# Tuning a minibinder against an AMMECR1 domain protein

The target, an AMMECR1 domain-containing protein from Parabasalia: MEATKLMCFVCFEALENKVTGCHKNIFRKQAPETDNRECPMFVTWKKNGNLRGCIGIFKEIPLWDGLQEYAVIAGTQDRRFSPIIKDELPKLDCGISLLHSFEPGNDVLDWTVGKHGIRLFIDGYSATYLPEVASEQGWTKEEALRSLARKAGYPREFGPSEYSKARIERYQSAKLHATWEEYEKAQQESAL

The starting design, a 64-residue minibinder: EEKYEGYWAVIYKGKKYYVFMVFLDEDDEDYFYVDIFDKDGDYYEVRIRKDEFDNDLDFEFVNQ

Predicted structure:
């Protein structure tokens, strides 16, 4: 799974259509009709370098329709922020994160800090970290697992003596971002 | 705190946390999950209804 600029442009197009009332179909129509891939995803809007909206879902959903849907959800339904308005569009960066390569770990340590996100399962408790979490926090695997067990609500300290009671699922993310300027340039080039 | 400057803050049950991520409940799109953490490494996942976001007395976003 690779993230592409076209995917970011589909997000910009969907958001622009939503906030302006336009009906552009320049980039969405470039998505191959035979591309039936599904994946969980997050769409992130930044304005002048600052978070402006970010919503995702961990369910596998159709890639191209999902990008359109979550571009609008992240831009207009993130209640941390007011809905993005037309005048903000030129100041936006669009980021996407496509979650892929979900696989069971052989044990709770069977993942790579900085490469994998993880889902921990222990005694009916579960929780998930995105791939960048442990590396951004400066955690070892053991620290990340202890933290993730707490996040799941597990009532005891999760240390090495309890690892055999648990399992993980590891996964990766494909990320890319694009600016409004890149989107506008690509629109002009597509009109040729 | 400097370490957490890139995160949006929230007051949850009277205590300050930082928002890690927000995502939709796969089984009910009327609900968000909000993952939060504090400076001591305590993490929580809070399920909140989209239309009750501003009305939850135990859960308030602190604007930048």
């Amino acid at each position: 799974m690779e993230a592409t600029k076209l995917m970011c442009f589909v997000c910009f197009e969907a958001l622009e259509n939503k906030v302006t009332g336009c009906h552009k179909n320049i980039f969405r129509k470039q998505a191959p009709e035979t591309d039936n891939r599904e994946c969980p995803m997050f769409v992130t809007w930044k304005k002048n370098g600052n978070l402006r909206g970010c919503i995702g879902i961990f369910k596998e959903i159709p890639l191209w329709d999902g990008l359109q849907e979550y571009a609008v959800i992240a831009g207009t339904q993130d209640r941390r922020f007011s809905p993005i308005i037309k005048d903000e569009l030129p100041k936006l960066d669009c980021g996407i994160s496509l979650l892929h390569s979900f696989e069971p770990g052989n044990d709770v340590l069977d993942w790579t800090v900085g490469k994998h996100g993880i889902r921990l399962f222990i005694d009916g408790y579960s929780a998930t970290y995105l791939p960048e979490v442990a590396s951004e926090q400066g955690w070892t695997k053991e620290e990340a697992l202890r933290s993730l067990a707490r996040k799941a609500g597990y009532p005891r300290e999760f240390g090495p003596s309890e690892y055999s009671k648990a399992r993980i699922e590891r996964y990766q993310s494909a990320k890319l971002h694009a600016t409004w300027e890149e989107y506008e340039k690509a629109q002009q080039e597509s009109a040729l | 705190e400097e370490k957490y400057e890139g995160y949006w803050a929230v007051i949850y049950k009277g205590k300050k946390y930082y928002v890690f991520m927000v995502f939709l409940d796969e089984d009910d799109e009327d609900y968000f999950y909000v993952d939060i953490f504090d400076k001591d490494g305590d993490y929580y996942e809070v399920r909140i209804r989209k239309d009750e976001f501003d009305n939850d007395l135990d859960f308030e976003f602190v604007n930048q």

The site centred on a target strand carrying Ile55 and Gly56, with Phe42 and Phe58 nearby, against which the binder's second strand paired. One flank was the target loop bearing Arg79, Arg80 and Phe81. The other held Tyr129, Leu130, Val133, Trp139 and a helix presenting Arg150 and Lys151. All structures and binding effects described here were computed rather than measured.

## 1. Leucine in place of Asp54

This variant was predicted to bind more weakly than the starting design. Binder Asp54 had formed a salt bridge from its loop to target Arg79, which uncharged leucine cannot do. The variant had no reliable pose, so the lost charge pair is only a likely cause.

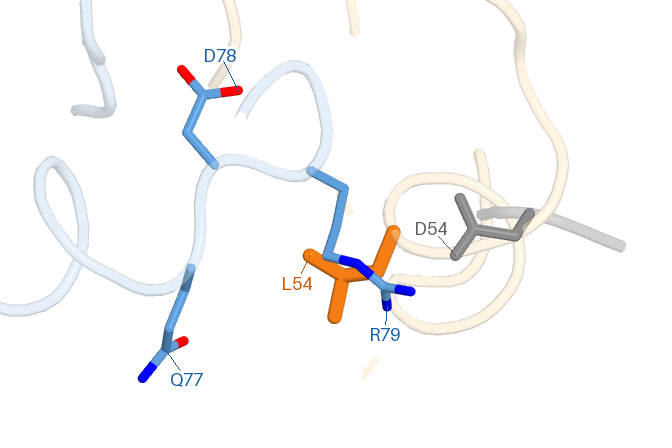
Leucine in place of Asp54 near target Gln77, Asp78 and Arg79, with the old side chain gray, the new one orange and target residues blue. Dashes in these pictures mark polar contacts in a single prediction; the text goes by what most predictions agree on, which may be fewer bonds.

## 2. Phenylalanine in place of Trp8, alanine in place of Leu57

Together these changes were predicted to strengthen binding, and the variant became the working design. Phenylalanine rested against target Arg80 and Phe81, as tryptophan had, while binder position 57 made no consistent contact either way. Binder Asp51 also gained a backbone hydrogen bond to target Arg79. Neither change can be credited alone.

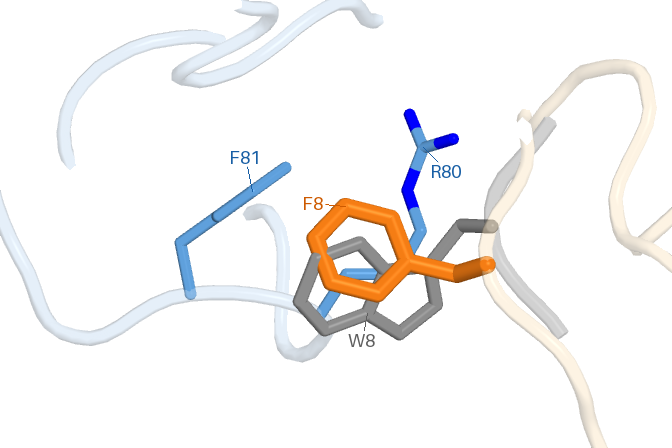
Phenylalanine in place of Trp8, beside target Arg80 and Phe81.

## 3. Lysine in place of Glu45, tyrosine in place of Phe61

The modelled interaction got much weaker, and no dependable pose emerged. Binder Glu45 had lain against target Lys151, and Phe61 against target Arg79 and Arg80. Lysine may have been repelled by Lys151, but this variant could not separate the two changes.

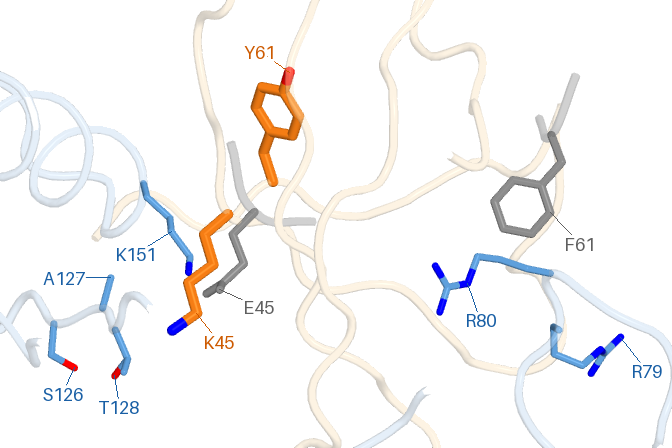
Lysine in place of Glu45 and tyrosine in place of Phe61, with target Arg79, Arg80 and Lys151.

## 4. Lysine in place of Glu26

Predicted binding was essentially unchanged, and the working design stayed. Both side chains lay against target Ile57 and Lys59, and binder Phe20 picked up a contact with target Glu132. Charge apparently mattered little at this loop position, even beside a lysine.

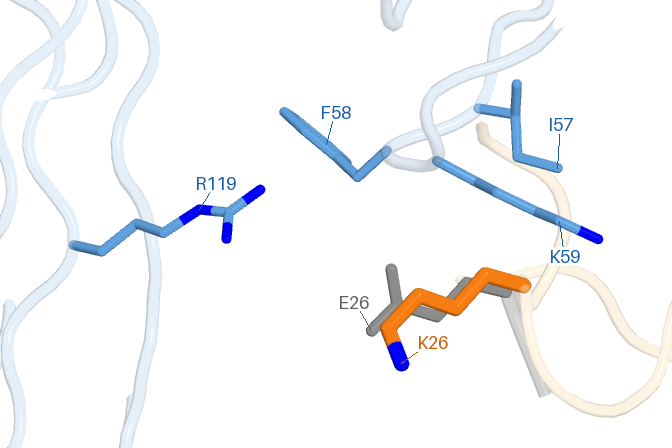
Lysine in place of Glu26, near target Ile57, Phe58 and Lys59.

## 5. Tyrosine in place of Leu24, threonine in place of Tyr43

This variant was expected to be a far weaker binder and could not be placed with confidence. Binder Leu24 had touched target Tyr70 and Ile73, where a larger ring might not fit. Binder Tyr43 had nestled among target Tyr129, Gln137 and Trp139, hydrogen-bonding to Gln137, a reach that threonine lacks. Either change could have been responsible.

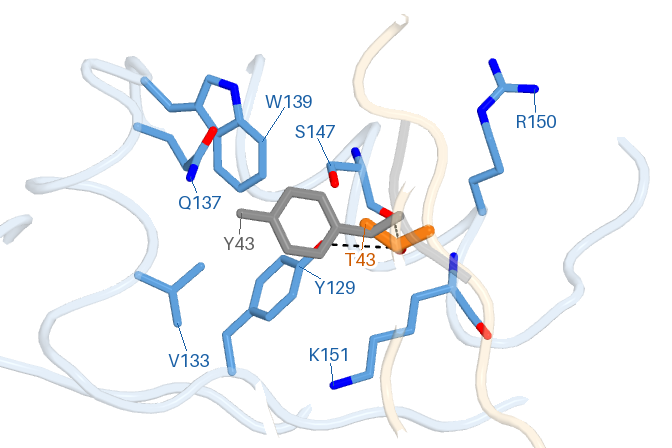
Threonine in place of Tyr43, among target Tyr129, Gln137, Trp139 and Lys151.

## 6. Proline in place of Leu24, asparagine in place of Asp42

The pair was expected to reduce affinity sharply, and the pose became uncertain. Binder Leu24 had shared a backbone hydrogen bond with target Gly56; proline has no amide hydrogen and suits strands poorly. Asparagine removed the charge behind binder Asp42's salt bridge to target Arg150. Both are plausible causes.

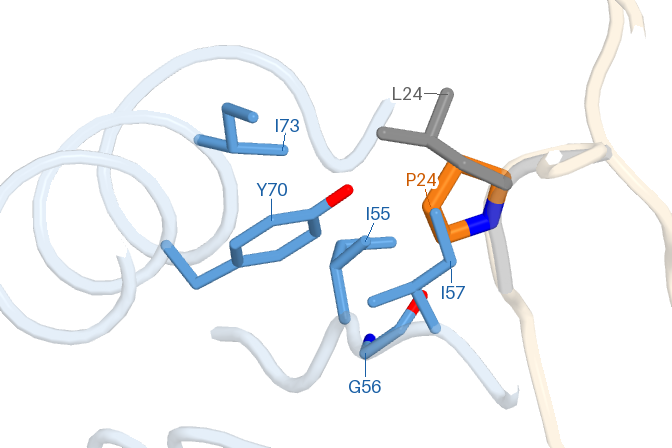
Proline in place of Leu24, near target Gly56, Tyr70 and Ile73.

## 7. Tyrosine in place of Phe61

Alone, this change left predicted affinity about level, and it was not kept. Tyrosine gave up phenylalanine's contacts with target Arg79 and Arg80, and binder Asp51 lost its backbone hydrogen bond to Arg79. Those contacts seemed dispensable, which points to Lys45, or the combination, as the trouble in variant 3.

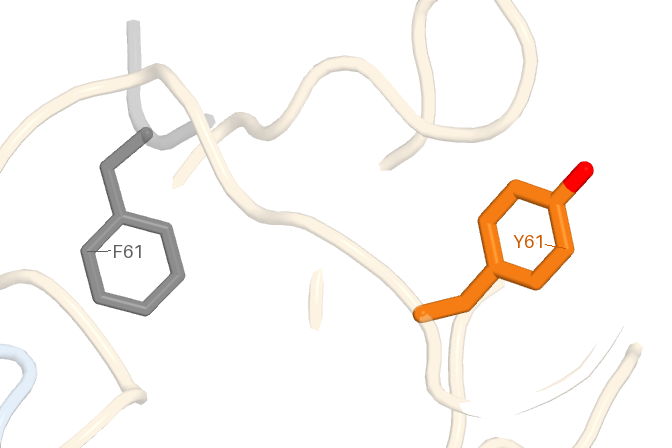
Tyrosine in place of Phe61, with no target residue near enough to draw.

## 8. Aspartate in place of Phe23

Binding was predicted to weaken greatly, with no trustworthy pose. Binder Phe23, on the pairing strand, had covered target Phe42, Gly56 and Phe58. Aspartate probably failed because it offered a small, charged group to a greasy surface, where shedding water is costly.

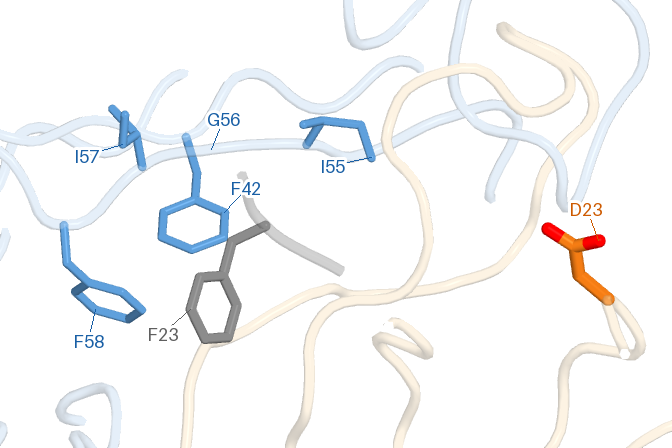
Aspartate in place of Phe23, facing target Phe42, Gly56 and Phe58.

## 9. Proline in place of Asp35

The variant was predicted to bind far more weakly, and its placement was unresolved. Asp35, in the binder's third strand, had formed a salt bridge with target Lys151. Proline removed that charge and may also have distorted the sheet.

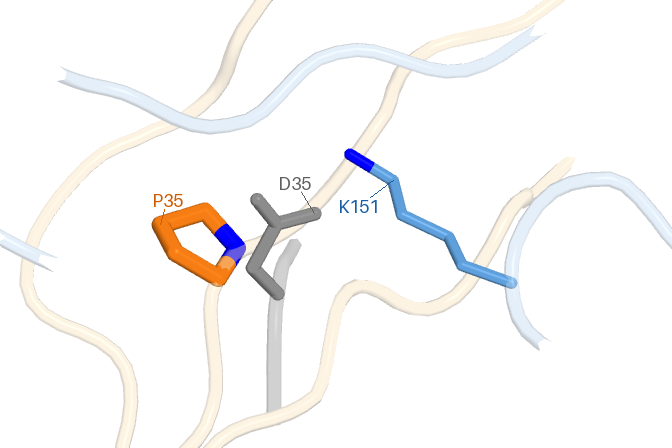
Proline in place of Asp35, near target Lys151.

## 10. Tyrosine in place of Phe20

The modelled interaction got much stronger, and this variant became the working design. Phenylalanine had touched target Val133; tyrosine reached Leu130 as well, while binder Val19 lost its contact with target Arg80. No hydrogen bond appeared for the new hydroxyl, so better seating of the ring may explain part of the gain.

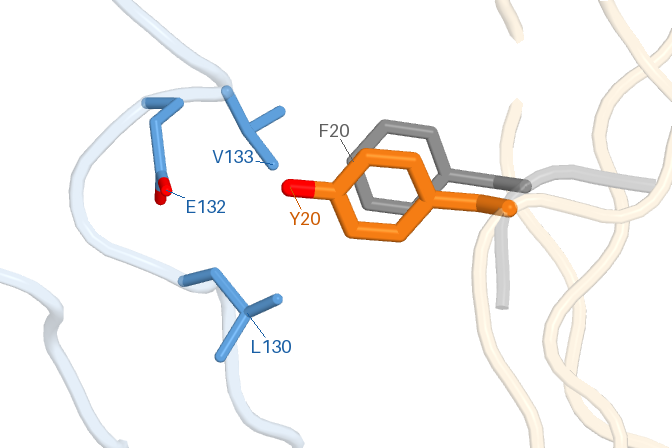
Tyrosine in place of Phe20, with target Leu130, Glu132 and Val133.

## 11. Lysine in place of Glu45, asparagine in place of Asp54

These changes were predicted to weaken binding. Binder Glu45 had only grazed target Lys151, whereas lysine lay against it and hydrogen-bonded to the backbone of target Ser126. Asparagine still touched target Arg79 but lost the salt bridge. Both changes made the binder less negative beside positive residues, a likely shared cost.

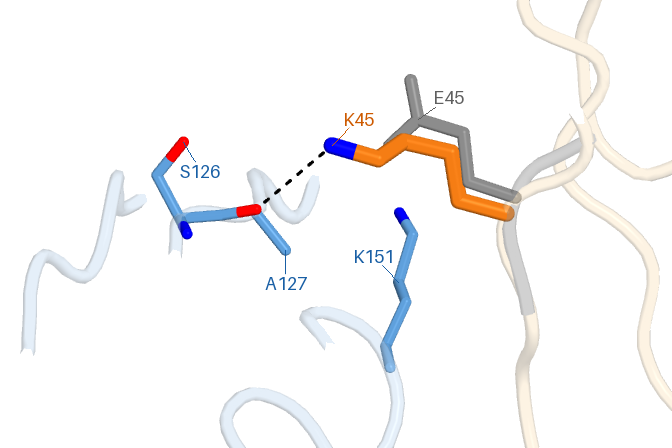
Lysine in place of Glu45, near target Ser126, Ala127 and Lys151.

## 12. Leucine in place of Phe8

A large drop in affinity was predicted. Binder Phe8 had contacted both Arg80 and Phe81 of the target, but leucine reached only Arg80. A branched side chain apparently could not stand in for a flat ring against this pair.

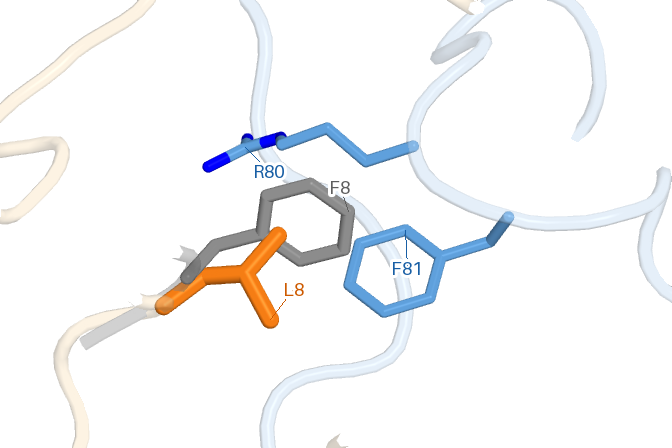
Leucine in place of Phe8, beside target Arg80 and Phe81.

## 13. Threonine in place of Val19, leucine in place of Asp35

This variant was expected to be a much weaker binder, and no convincing pose was found. Binder Val19 had merely brushed target Arg80, while Asp35 had paired with target Lys151. Losing that salt bridge would fit variant 9 too, though threonine's share remains unknown.

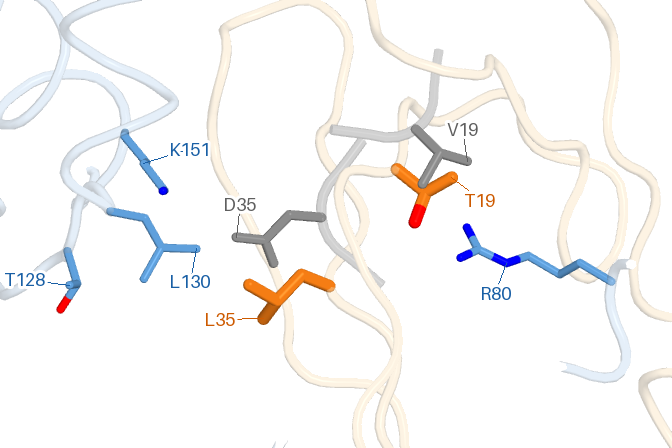
Threonine in place of Val19 and leucine in place of Asp35, with target Arg80, Leu130 and Lys151.

## 14. Glutamate in place of Phe8

The change was expected to reduce affinity steeply. Glutamate still touched target Arg80 and Phe81 but formed no salt bridge. Elsewhere in the binder, Val19 gained contact with Arg80 and Phe61 lost contact with target Arg79. A carboxylate was presumably a poor partner for the Phe81 ring.

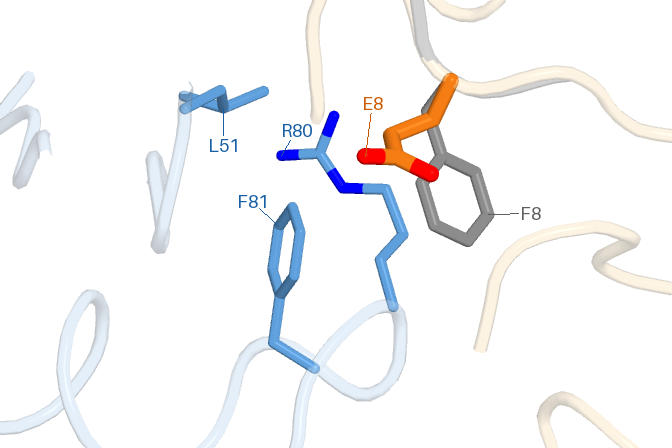
Glutamate in place of Phe8, near target Leu51, Arg80 and Phe81.

## 15. Methionine in place of Phe8

Methionine was predicted to weaken binding, though less severely than leucine or glutamate. It kept contact with target Arg80 and Phe81, and binder Val19 again met Arg80. Its long, nonpolar chain may have partly mimicked the ring, but the three replacements together suggested a preference for an aromatic side chain.

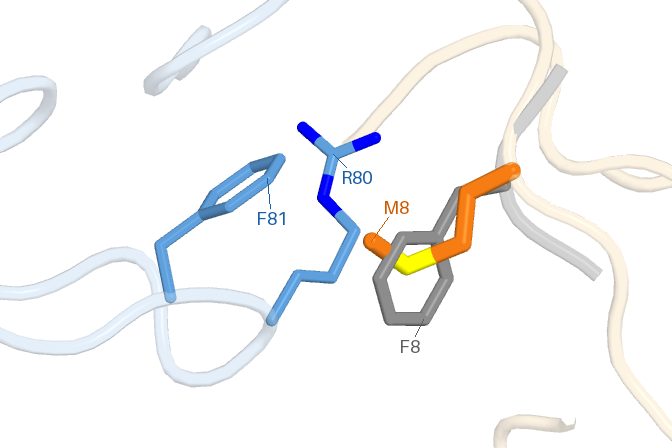
Methionine in place of Phe8, beside target Arg80 and Phe81.

## 16. Valine in place of Tyr44

The modelled interaction hardly shifted, and the working design was retained. Binder Tyr44 had only skimmed target Lys151, and valine made no lasting contact, while neighbouring Tyr43 gained packing against target Gln137. Position 44 seemed peripheral.

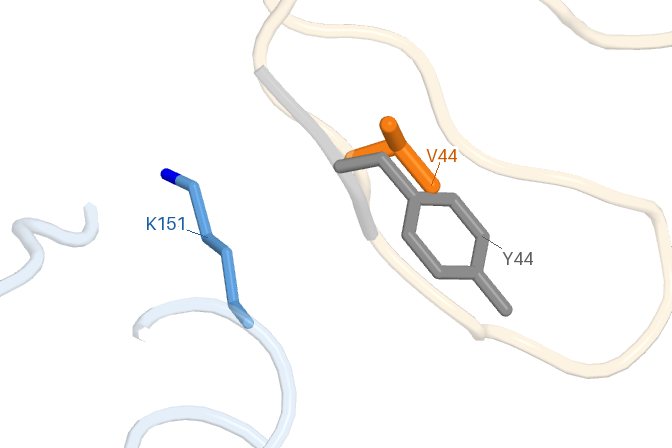
Valine in place of Tyr44, near target Lys151.

## 17. Aspartate in place of Glu45

This variant was predicted to bind much more weakly. Yet aspartate formed a salt bridge with target Lys151, which glutamate had scarcely touched, and binder Val19 gained contact with target Arg80. The contacts did not explain the loss, a reminder that an added salt bridge need not help.

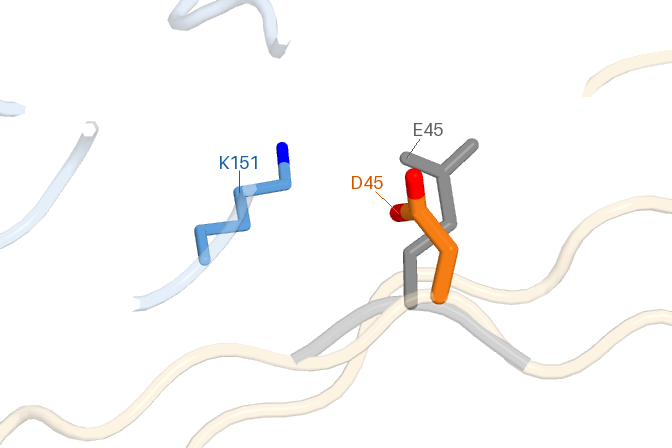
Aspartate in place of Glu45, near target Lys151.

## What this target wants from a binder

The best design was variant 10, carrying Phe8, Tyr20 and Ala57, and it was predicted to bind much more tightly than the starting design, with a confidently modelled interface.

Its sequence: EEKYEGYFAVIYKGKKYYVYMVFLDEDDEDYFYVDIFDKDGDYYEVRIRKDEFDNDADFEFVNQ

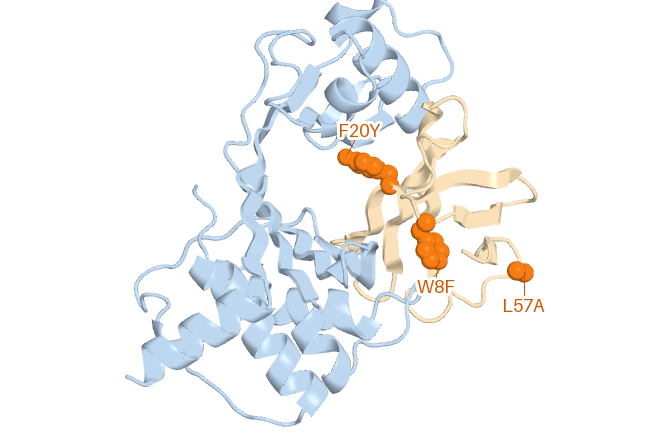
The final complex, with the target pale blue, the binder pale orange and side chains that differ from the start as orange spheres.

The predictions favored a binder strand paired with target Gly56 through the backbones of Val22 and Leu24, with nonpolar Met21 and Phe23 covering target Phe42 and Phe58. They also favored an aromatic ring at binder position 8, against target Arg80 and Phe81, and tyrosine at position 20, against target Leu130 and Val133. Binder Tyr43 sat among target Tyr129, Gln137 and Trp139, though it was never changed alone.

Around this core, the favored design set binder Asp35, Asp42 and Asp54 opposite target Lys151, Arg150 and Arg79, respectively. The evidence for Asp42 came only from a paired change. At binder position 45, glutamate fared best, so negative charge alone was not enough.

The predictions argued against charge at binder position 23, non-aromatic side chains at 8, proline in the contacting strands and loss of those aspartates. Positions 26, 44 and 61 tolerated the single changes tried, with no predicted gain.